# Tuning an antibody against a rice ubiquitin-like domain

The starting design is an antibody Fv that lays its long CDR-H3 loop between strands of its target, the ubiquitin-like domain of rice membrane-anchored ubiquitin-fold protein 4. The other heavy-chain loops sit alongside, while the light chain meets a target loop.

Target: VEVKFRLFDGSDIGPLRCNAVATTVAALKDRVVADWPKDKTIVPKTANDVKLISGGKILENDKNIAQCRA

Starting design: VH: EVQLVESGGGLVQPGGSLRLSCAASGFTFGIYDIHWVRQAPGKGLEWVAYILAQLGETSYADSVKGRFTISADTSKNTAYLQMNSLRAEDTAVYYCARDLSTEGGEFDVFMPPFLGYWGQGTLVTVSS VL: DIQMTQSPSSLSASVGDRVTITCRASQSISSYLAWYQQKPGKAPKLLIYSASTLQSGVPSRFSGSRSGTDFTLTISSLQPEDFATYYCQQSYDYPWTFGQGTKVEIK

Predicted complex (target, then binder):
Amino acid sequence: VEVKFRLFDGSDIGPLRCNAVATTVAALKDRVVADWPKDKTIVPKTANDVKLISGGKILENDKNIAQCRA
Amino acid sequence: EVQLVESGGGLVQPGGSLRLSCAASGFTFGIYDIHWVRQAPGKGLEWVAYILAQLGETSYADSVKGRFTISADTSKNTAYLQMNSLRAEDTAVYYCARDLSTEGGEFDVFMPPFLGYWGQGTLVTVSS
Amino acid sequence: DIQMTQSPSSLSASVGDRVTITCRASQSISSYLAWYQQKPGKAPKLLIYSASTLQSGVPSRFSGSRSGTDFTLTISSLQPEDFATYYCQQSYDYPWTFGQGTKVEIK
């Protein structure tokens, strides 16, 4: 699947192509940090500083993309 | 229109208790950090505590640990600050505030927040 | 705990003046720094986040900058509505901490 991440300032990371069943939320957080836009003045300290939200829910690290889609 | 409305302030004697409420609207309540920040009369701002309701995550300033408990009721979109063993130095206007993060994408990325939304404050006076 | 040392504690200025307020963190906080404006009887208002990013609706005469652990809020041409108390705040580690505030008064 392709997934797109909206940052707090309204800008985006992605779209990123991911396997919906094999890709965990923890891996998505790592990918978001790795692809973090270089023009942002604030940078996450670690992947755990990042929360991913979808469908009004905070996504759990051990879930995969398919499990997080509502 | 993000709105935060504090209530429950008043006059209380030292050693007493009060519960403050922060009623929230205009956003998905449980995914944002809700903070309490206080300001003693004529003084600066002091961070007190936060809660992230969906995860039950909390943290407290050392000055209030063991005496204050932050909680939330997601069915009411309300955060609470239970204040016990109140002291004169707890006299302050208490504000609730929400982080700046935005929702609305397929996946939204929230990170350590800045306090973009504030309520009007509620006054707590601790006096004998 | 991270201490935020803000200076000056107060200043007097005239409309049109350039005003500079500084804030020093006791350790590195990256760009986890916000500036707030507060008028008497009102809640603080976020002006600048991430050290230098202007919040929506804030006039462009406000700007923020960082040099290491030193942070600066600048008002390029002071307006009557800018007379207020200003606070810096770090959000790098809990407990979050504020500077003592800078009261900007009319001369």

Nothing here is measured: structures and binding effects alike are computed predictions. Numbering is sequential along each chain. Binder residues are marked heavy or light, and unmarked residues are the target's. Each step modifies the current lead and is compared with it.

## Light Y32L and Y92L

Light Tyr32 (CDR-L1) touches Ile42, Val43 and Lys45, and light Tyr92 (CDR-L3) also meets Lys45. Do two leucines reduce the predicted hold on the target?

Yes, the modelled hold is reduced, so the starting design stays. Neither leucine keeps a steady contact, and nearby hydrogen bonds to Thr41 disappear. Leucine probably lacks the reach to cover this loop.

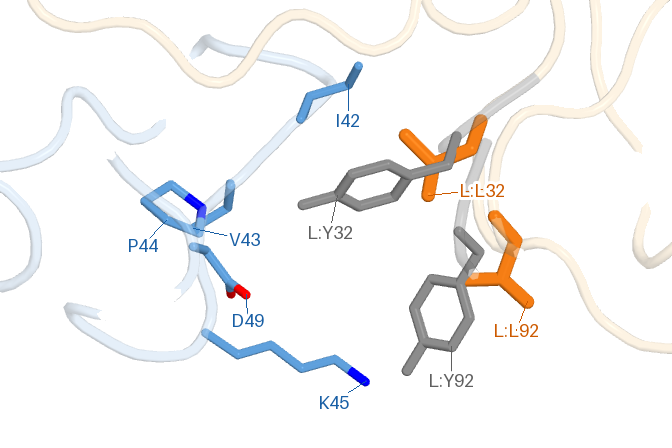
Light Y32L and Y92L near Ile42, Val43 and Lys45, with old side chains gray, new ones orange and target residues blue. The close-ups each come from a single predicted structure, whose polar contacts are dashed; some don't hold up in repeat predictions, and the text doesn't count them.

## Heavy E106G, F107Y and F110R

In CDR-H3, heavy Glu106 pairs with Arg69, heavy Phe107 nestles among Val3, Phe5 and Leu59, and heavy Phe110 rests on Lys51 and Ile53. Would I regret ordering these substitutions?

Probably: predicted binding gets far worse. The Arg69 salt bridge goes, while the other two positions keep their partners. The lost charge, a hydroxyl among hydrophobic residues or an arginine beside Lys51 could each be responsible.

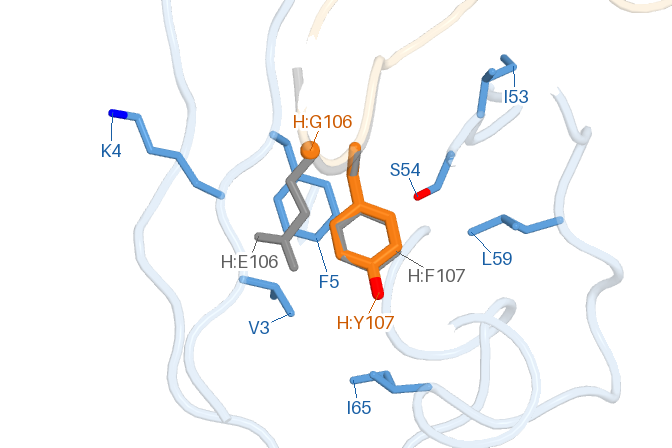
Heavy F107Y and E106G with Val3, Phe5, Ser54 and Leu59.

## Heavy G104E, F107M and V109Y, light S50R

Heavy Gly104 grazes Arg6, heavy Phe107 lies against Phe5, and heavy Val109 fits among Phe5, Leu7, Val32 and Leu52. Light Ser50 (CDR-L2) meets Thr41 and Ile42. Will the modelled target be bound less tightly?

Yes, far less tightly by prediction, and no reliable binding arrangement emerges. Tyrosine may overfill the valine's space, but there are no contacts to confirm this.

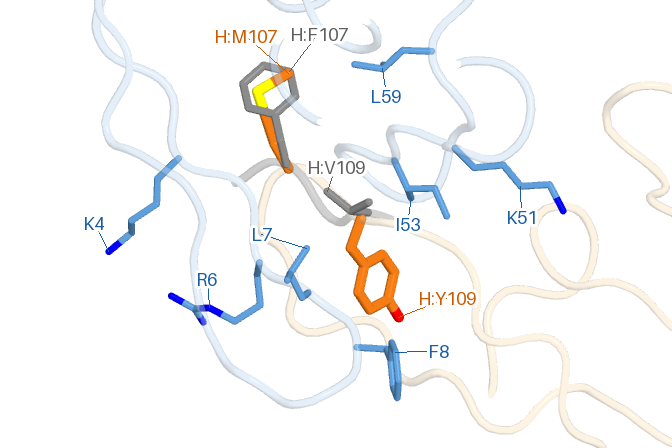
Heavy V109Y and F107M with Arg6, Leu7, Ile53 and Leu59.

## Heavy E103P, G105V and E106D

Heavy Glu103 and heavy Gly105 brush Arg6, while heavy Glu106 engages Ser54 and Arg69. Is this variant a better binder, a worse one or equivalent?

It is computed to be much worse. Aspartate preserves the salt bridge, but the proline and valine make no steady contact. They may restrict the shape CDR-H3 needs.

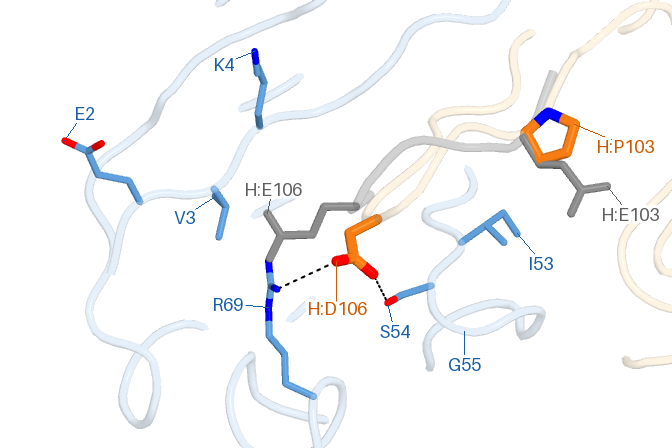
Heavy E106D and E103P with Lys4, Ser54 and Arg69.

## Heavy T102V, light Y94K

Heavy Thr102 (CDR-H3) hydrogen-bonds to the Phe8 backbone, and light Tyr94 (CDR-L3) has no steady contact. Is this variant a weaker or stronger partner?

Stronger, the prediction suggests, and it becomes the current lead. Heavy Val102 lies against Arg6, Phe8 and Gly10 and bonds backbone to backbone with Phe8, which heavy Leu100 and heavy Ser101 now touch too. Closer nonpolar packing is a plausible cause, although the two substitutions are not separated.

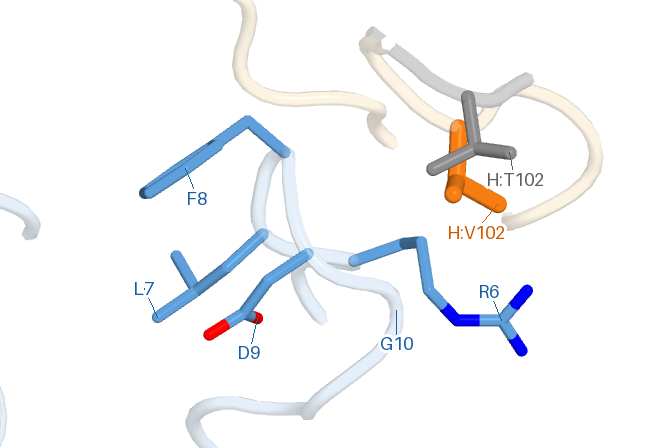
Heavy T102V with Arg6, Phe8 and Gly10.

## Heavy L55E and S101N, light W96L

Heavy Leu55 (CDR-H2) touches Ile58, heavy Ser101 touches Phe8, and light Trp96 (CDR-L3) has no steady partner. May I ask whether replacing them loosens the hold?

No, the predicted hold becomes firmer, and all three carry forward. Heavy Glu55 still touches Ile58 and heavy Pro112 gains Asp49, but contact with Phe8 thins. These shifts do not readily explain the gain.

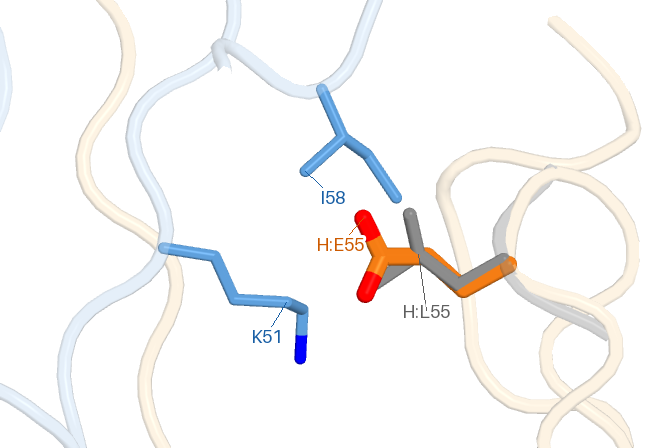
Heavy L55E with Lys51 and Ile58.

## Heavy Y32H, D33E and E106D, light S30R

Heavy Tyr32 (CDR-H1) and light Ser30 (CDR-L1) lack steady contacts, heavy Asp33 now only grazes Lys51, and heavy Glu106 engages Lys4, Ser54 and Arg69. Is this an order I would regret?

No, predicted binding improves, making this the current lead. Heavy Asp106 keeps those bonds and adds packing against Lys4, light Arg30 reaches Lys45, and heavy Glu57 pairs with Lys51. Any of these could help; neither new CDR-H1 residue holds the target steadily.

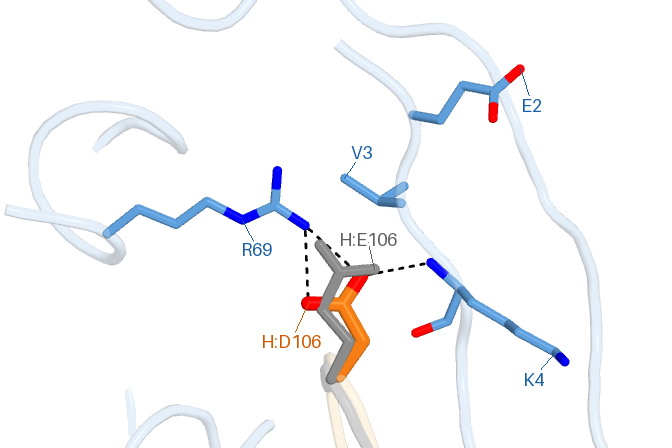
Heavy E106D with Lys4 and Arg69.

## Heavy E55L and V102P, light R30S and K94Y

Heavy Glu55 touches Ile58, heavy Val102 bonds to Phe8, light Arg30 meets Lys45, and light Lys94 has no steady contact. Will a proline and three reversions leave the target less tightly bound?

Yes, far less tightly in the model. Heavy Pro102 touches only Phe8 and loses the backbone bond, plausibly because proline has no amide hydrogen. The reversions may also contribute.

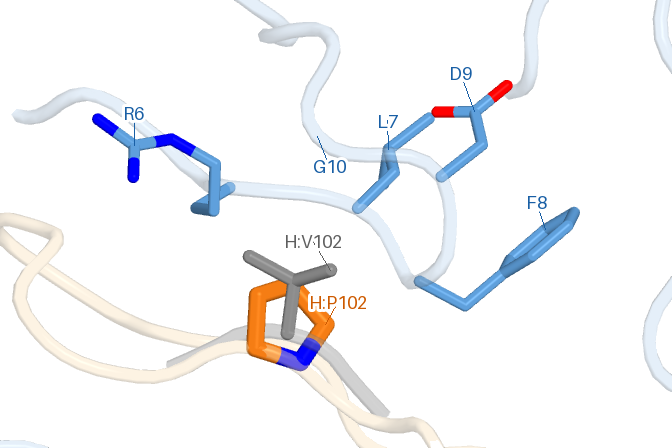
Heavy V102P with Arg6, Phe8, Asp9 and Gly10.

## Heavy G104D and F107M

Heavy Gly104 skims Arg6, and heavy Phe107 sits among Val3, Phe5, Leu28 and Leu59. Do these substitutions make a better, worse or equivalent binder?

A worse one is predicted, even though aspartate forms a salt bridge with Arg6 and methionine keeps most of the ring's neighbours. Flexible methionine may fill the site less well, or losing glycine may strain the loop.

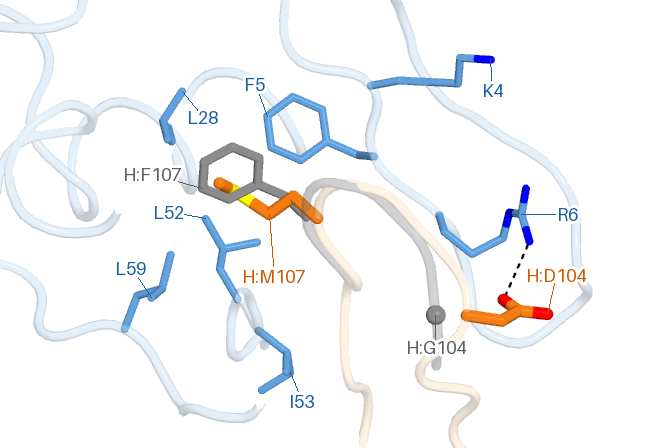
Heavy F107M and G104D with Phe5, Arg6, Leu28 and Leu59.

## Heavy Q54W, light R30Y

Heavy Gln54 (CDR-H2) hydrogen-bonds to the backbone of Gly56 and Ile58, and light Arg30 leans on Lys45. Do two aromatics make a weaker or stronger partner?

Weaker, it appears from the prediction. Tryptophan rests on Lys57 and Ile58 without those bonds, and tyrosine loses Lys45. The added bulk seems a poor trade for the lost interactions.

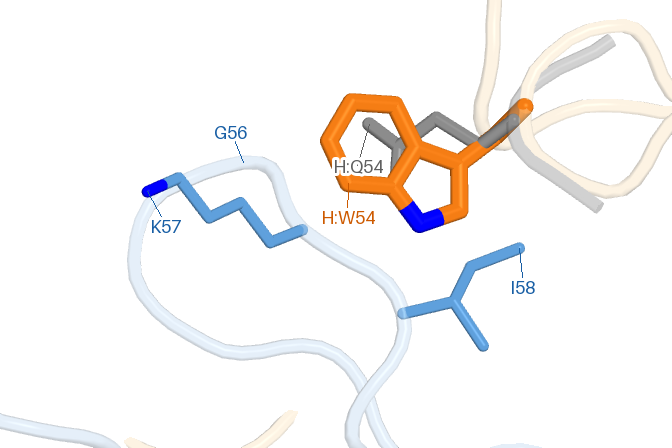
Heavy Q54W with Gly56, Lys57 and Ile58.

## Heavy G105P, light Y32F

Heavy Gly105 brushes Arg6, while light Tyr32 hydrogen-bonds to Asp49 and the backbone of Val43 and Lys45. Does this pair reduce the hold?

Yes, the computed hold is reduced. Light Phe32 retains only Ile42, consistent with losing the hydroxyl. Proline may share the blame, since neighbouring heavy Asp106 loses its bond to Ser54.

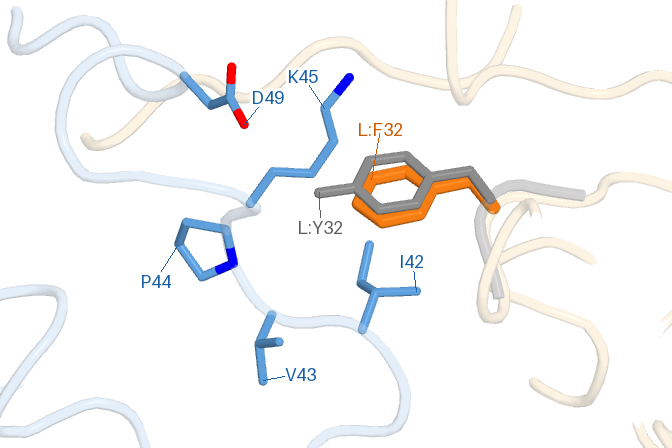
Light Y32F with Ile42, Val43, Lys45 and Asp49.

## Heavy D108V, light S52T and T53D

Heavy Asp108 (CDR-H3) pairs backbones with Ile53, and light Ser52 and light Thr53 (CDR-L2) just reach Thr41. Would ordering this variant bring regret?

Probably, as binding is expected to get much worse. The Ile53 bond survives, and light Thr52 bonds to Thr41 while light Ser31 and light Ser50 stop doing so. That exchange may matter, but hardly explains so large a drop.

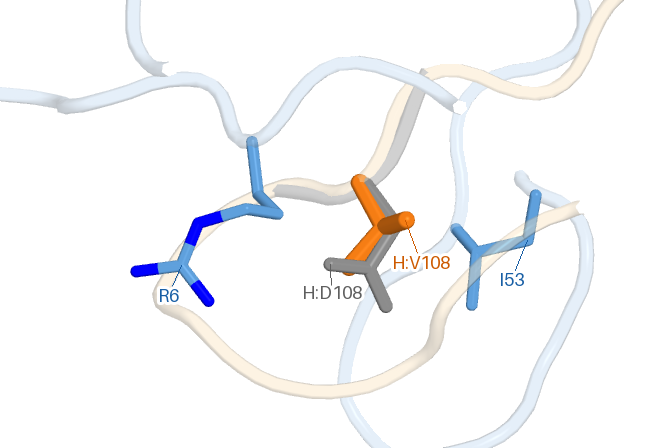
Heavy D108V with Arg6 and Ile53.

## Heavy T28D, light S50L

Heavy Thr28 (CDR-H1) grazes Gly56, and light Ser50 bonds to Thr41 and touches Ile42. Will the target be held less tightly afterwards?

Yes, much less tightly, the model predicts. Aspartate still only grazes Gly56. Leucine reaches Phe8 but loses the Thr41 bond, and CDR-H3 loses its backbone bonds to Phe8, suggesting that the larger side chain crowds this junction.

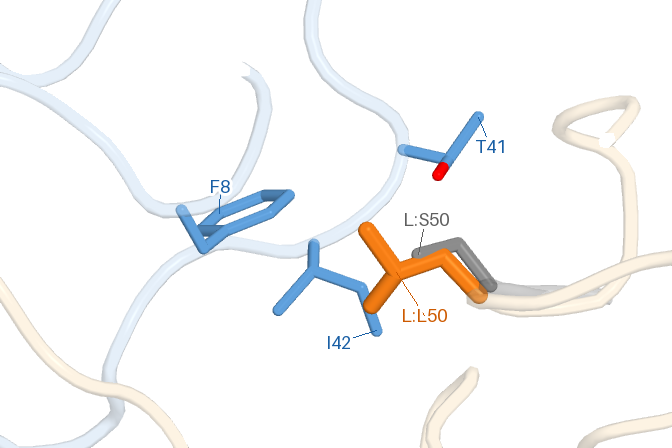
Light S50L with Phe8, Thr41 and Ile42.

## Heavy E55D and F110W, light R30E

Heavy Glu55 touches Ile58, heavy Phe110 bonds to Lys51 and rests on Ile53, and light Arg30 meets Lys45. Is the result better, worse or equivalent?

It is a far worse predicted binder. Tryptophan keeps the old contacts and light Glu30 pairs with Lys45, but heavy Asp55 scarcely reaches Ile58 and heavy Leu52 leaves Lys51. The larger ring may displace its neighbours, though the cause is unclear.

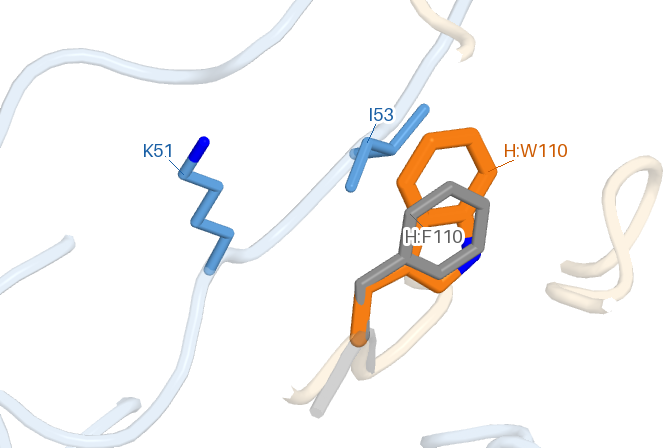
Heavy F110W with Lys51 and Ile53.

## Heavy V109M, light S31F and Y92Q

Heavy Val109 fills its hydrophobic site, light Ser31 bonds to the Thr41 backbone, and light Tyr92 holds Lys45. Is this variant a weaker or stronger partner?

Much weaker, by prediction. Methionine loses packing against Arg6 and Leu52, phenylalanine touches Thr41 without bonding, and glutamine hardly meets Lys45. Fit probably suffers on both chains.

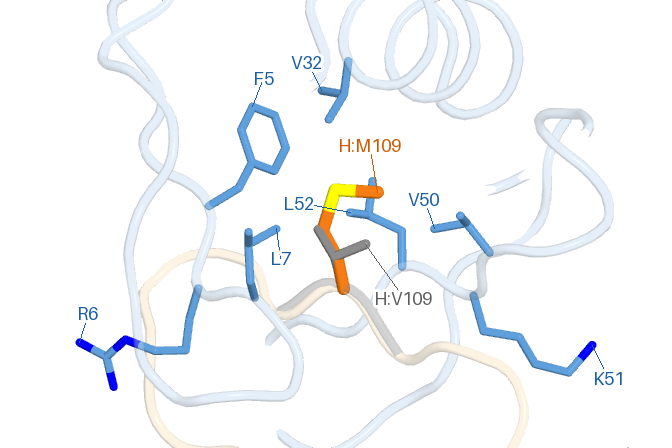
Heavy V109M with Phe5, Leu7, Val32 and Leu52.

## The resulting design

The best design combines heavy Y32H, D33E, L55E, S101N, T102V and E106D with light S30R, Y94K and W96L. It is predicted to bind far better than the start, with a confidently modelled interface.

Final design: VH: EVQLVESGGGLVQPGGSLRLSCAASGFTFGIHEIHWVRQAPGKGLEWVAYILAQEGETSYADSVKGRFTISADTSKNTAYLQMNSLRAEDTAVYYCARDLNVEGGDFDVFMPPFLGYWGQGTLVTVSS VL: DIQMTQSPSSLSASVGDRVTITCRASQSIRSYLAWYQQKPGKAPKLLIYSASTLQSGVPSRFSGSRSGTDFTLTISSLQPEDFATYYCQQSYDKPLTFGQGTKVEIK

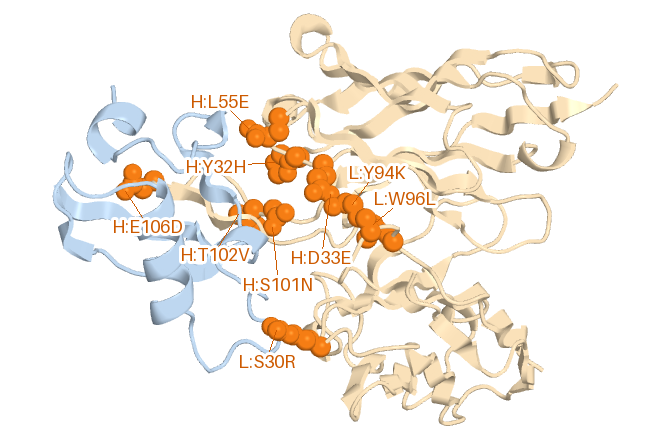
The final complex, with the target pale blue, the binder pale orange and side chains that differ from the start as orange spheres.

## What this target wants

Because the substitutions come in groups, preferences at single positions are inferences. The predictions favor a CDR-H3 that pairs its backbone with the target's strands and presents well-sized hydrophobic side chains: valine at heavy 102 and 109, and phenylalanine at heavy 107 and 110. An acid at heavy 106 complements Arg69.

Around that core, they favor heavy Gln54 for hydrogen bonds to the target's backbone, tyrosines at light 32 and 92 and arginine at light 30 around Lys45, and small serines at light 31 and 50 beside Thr41.

They disfavor variants that add proline to CDR-H3, replace its glycines, enlarge its core side chains or trade hydrogen bonds for bulk. A new salt bridge does not by itself ensure better predicted binding.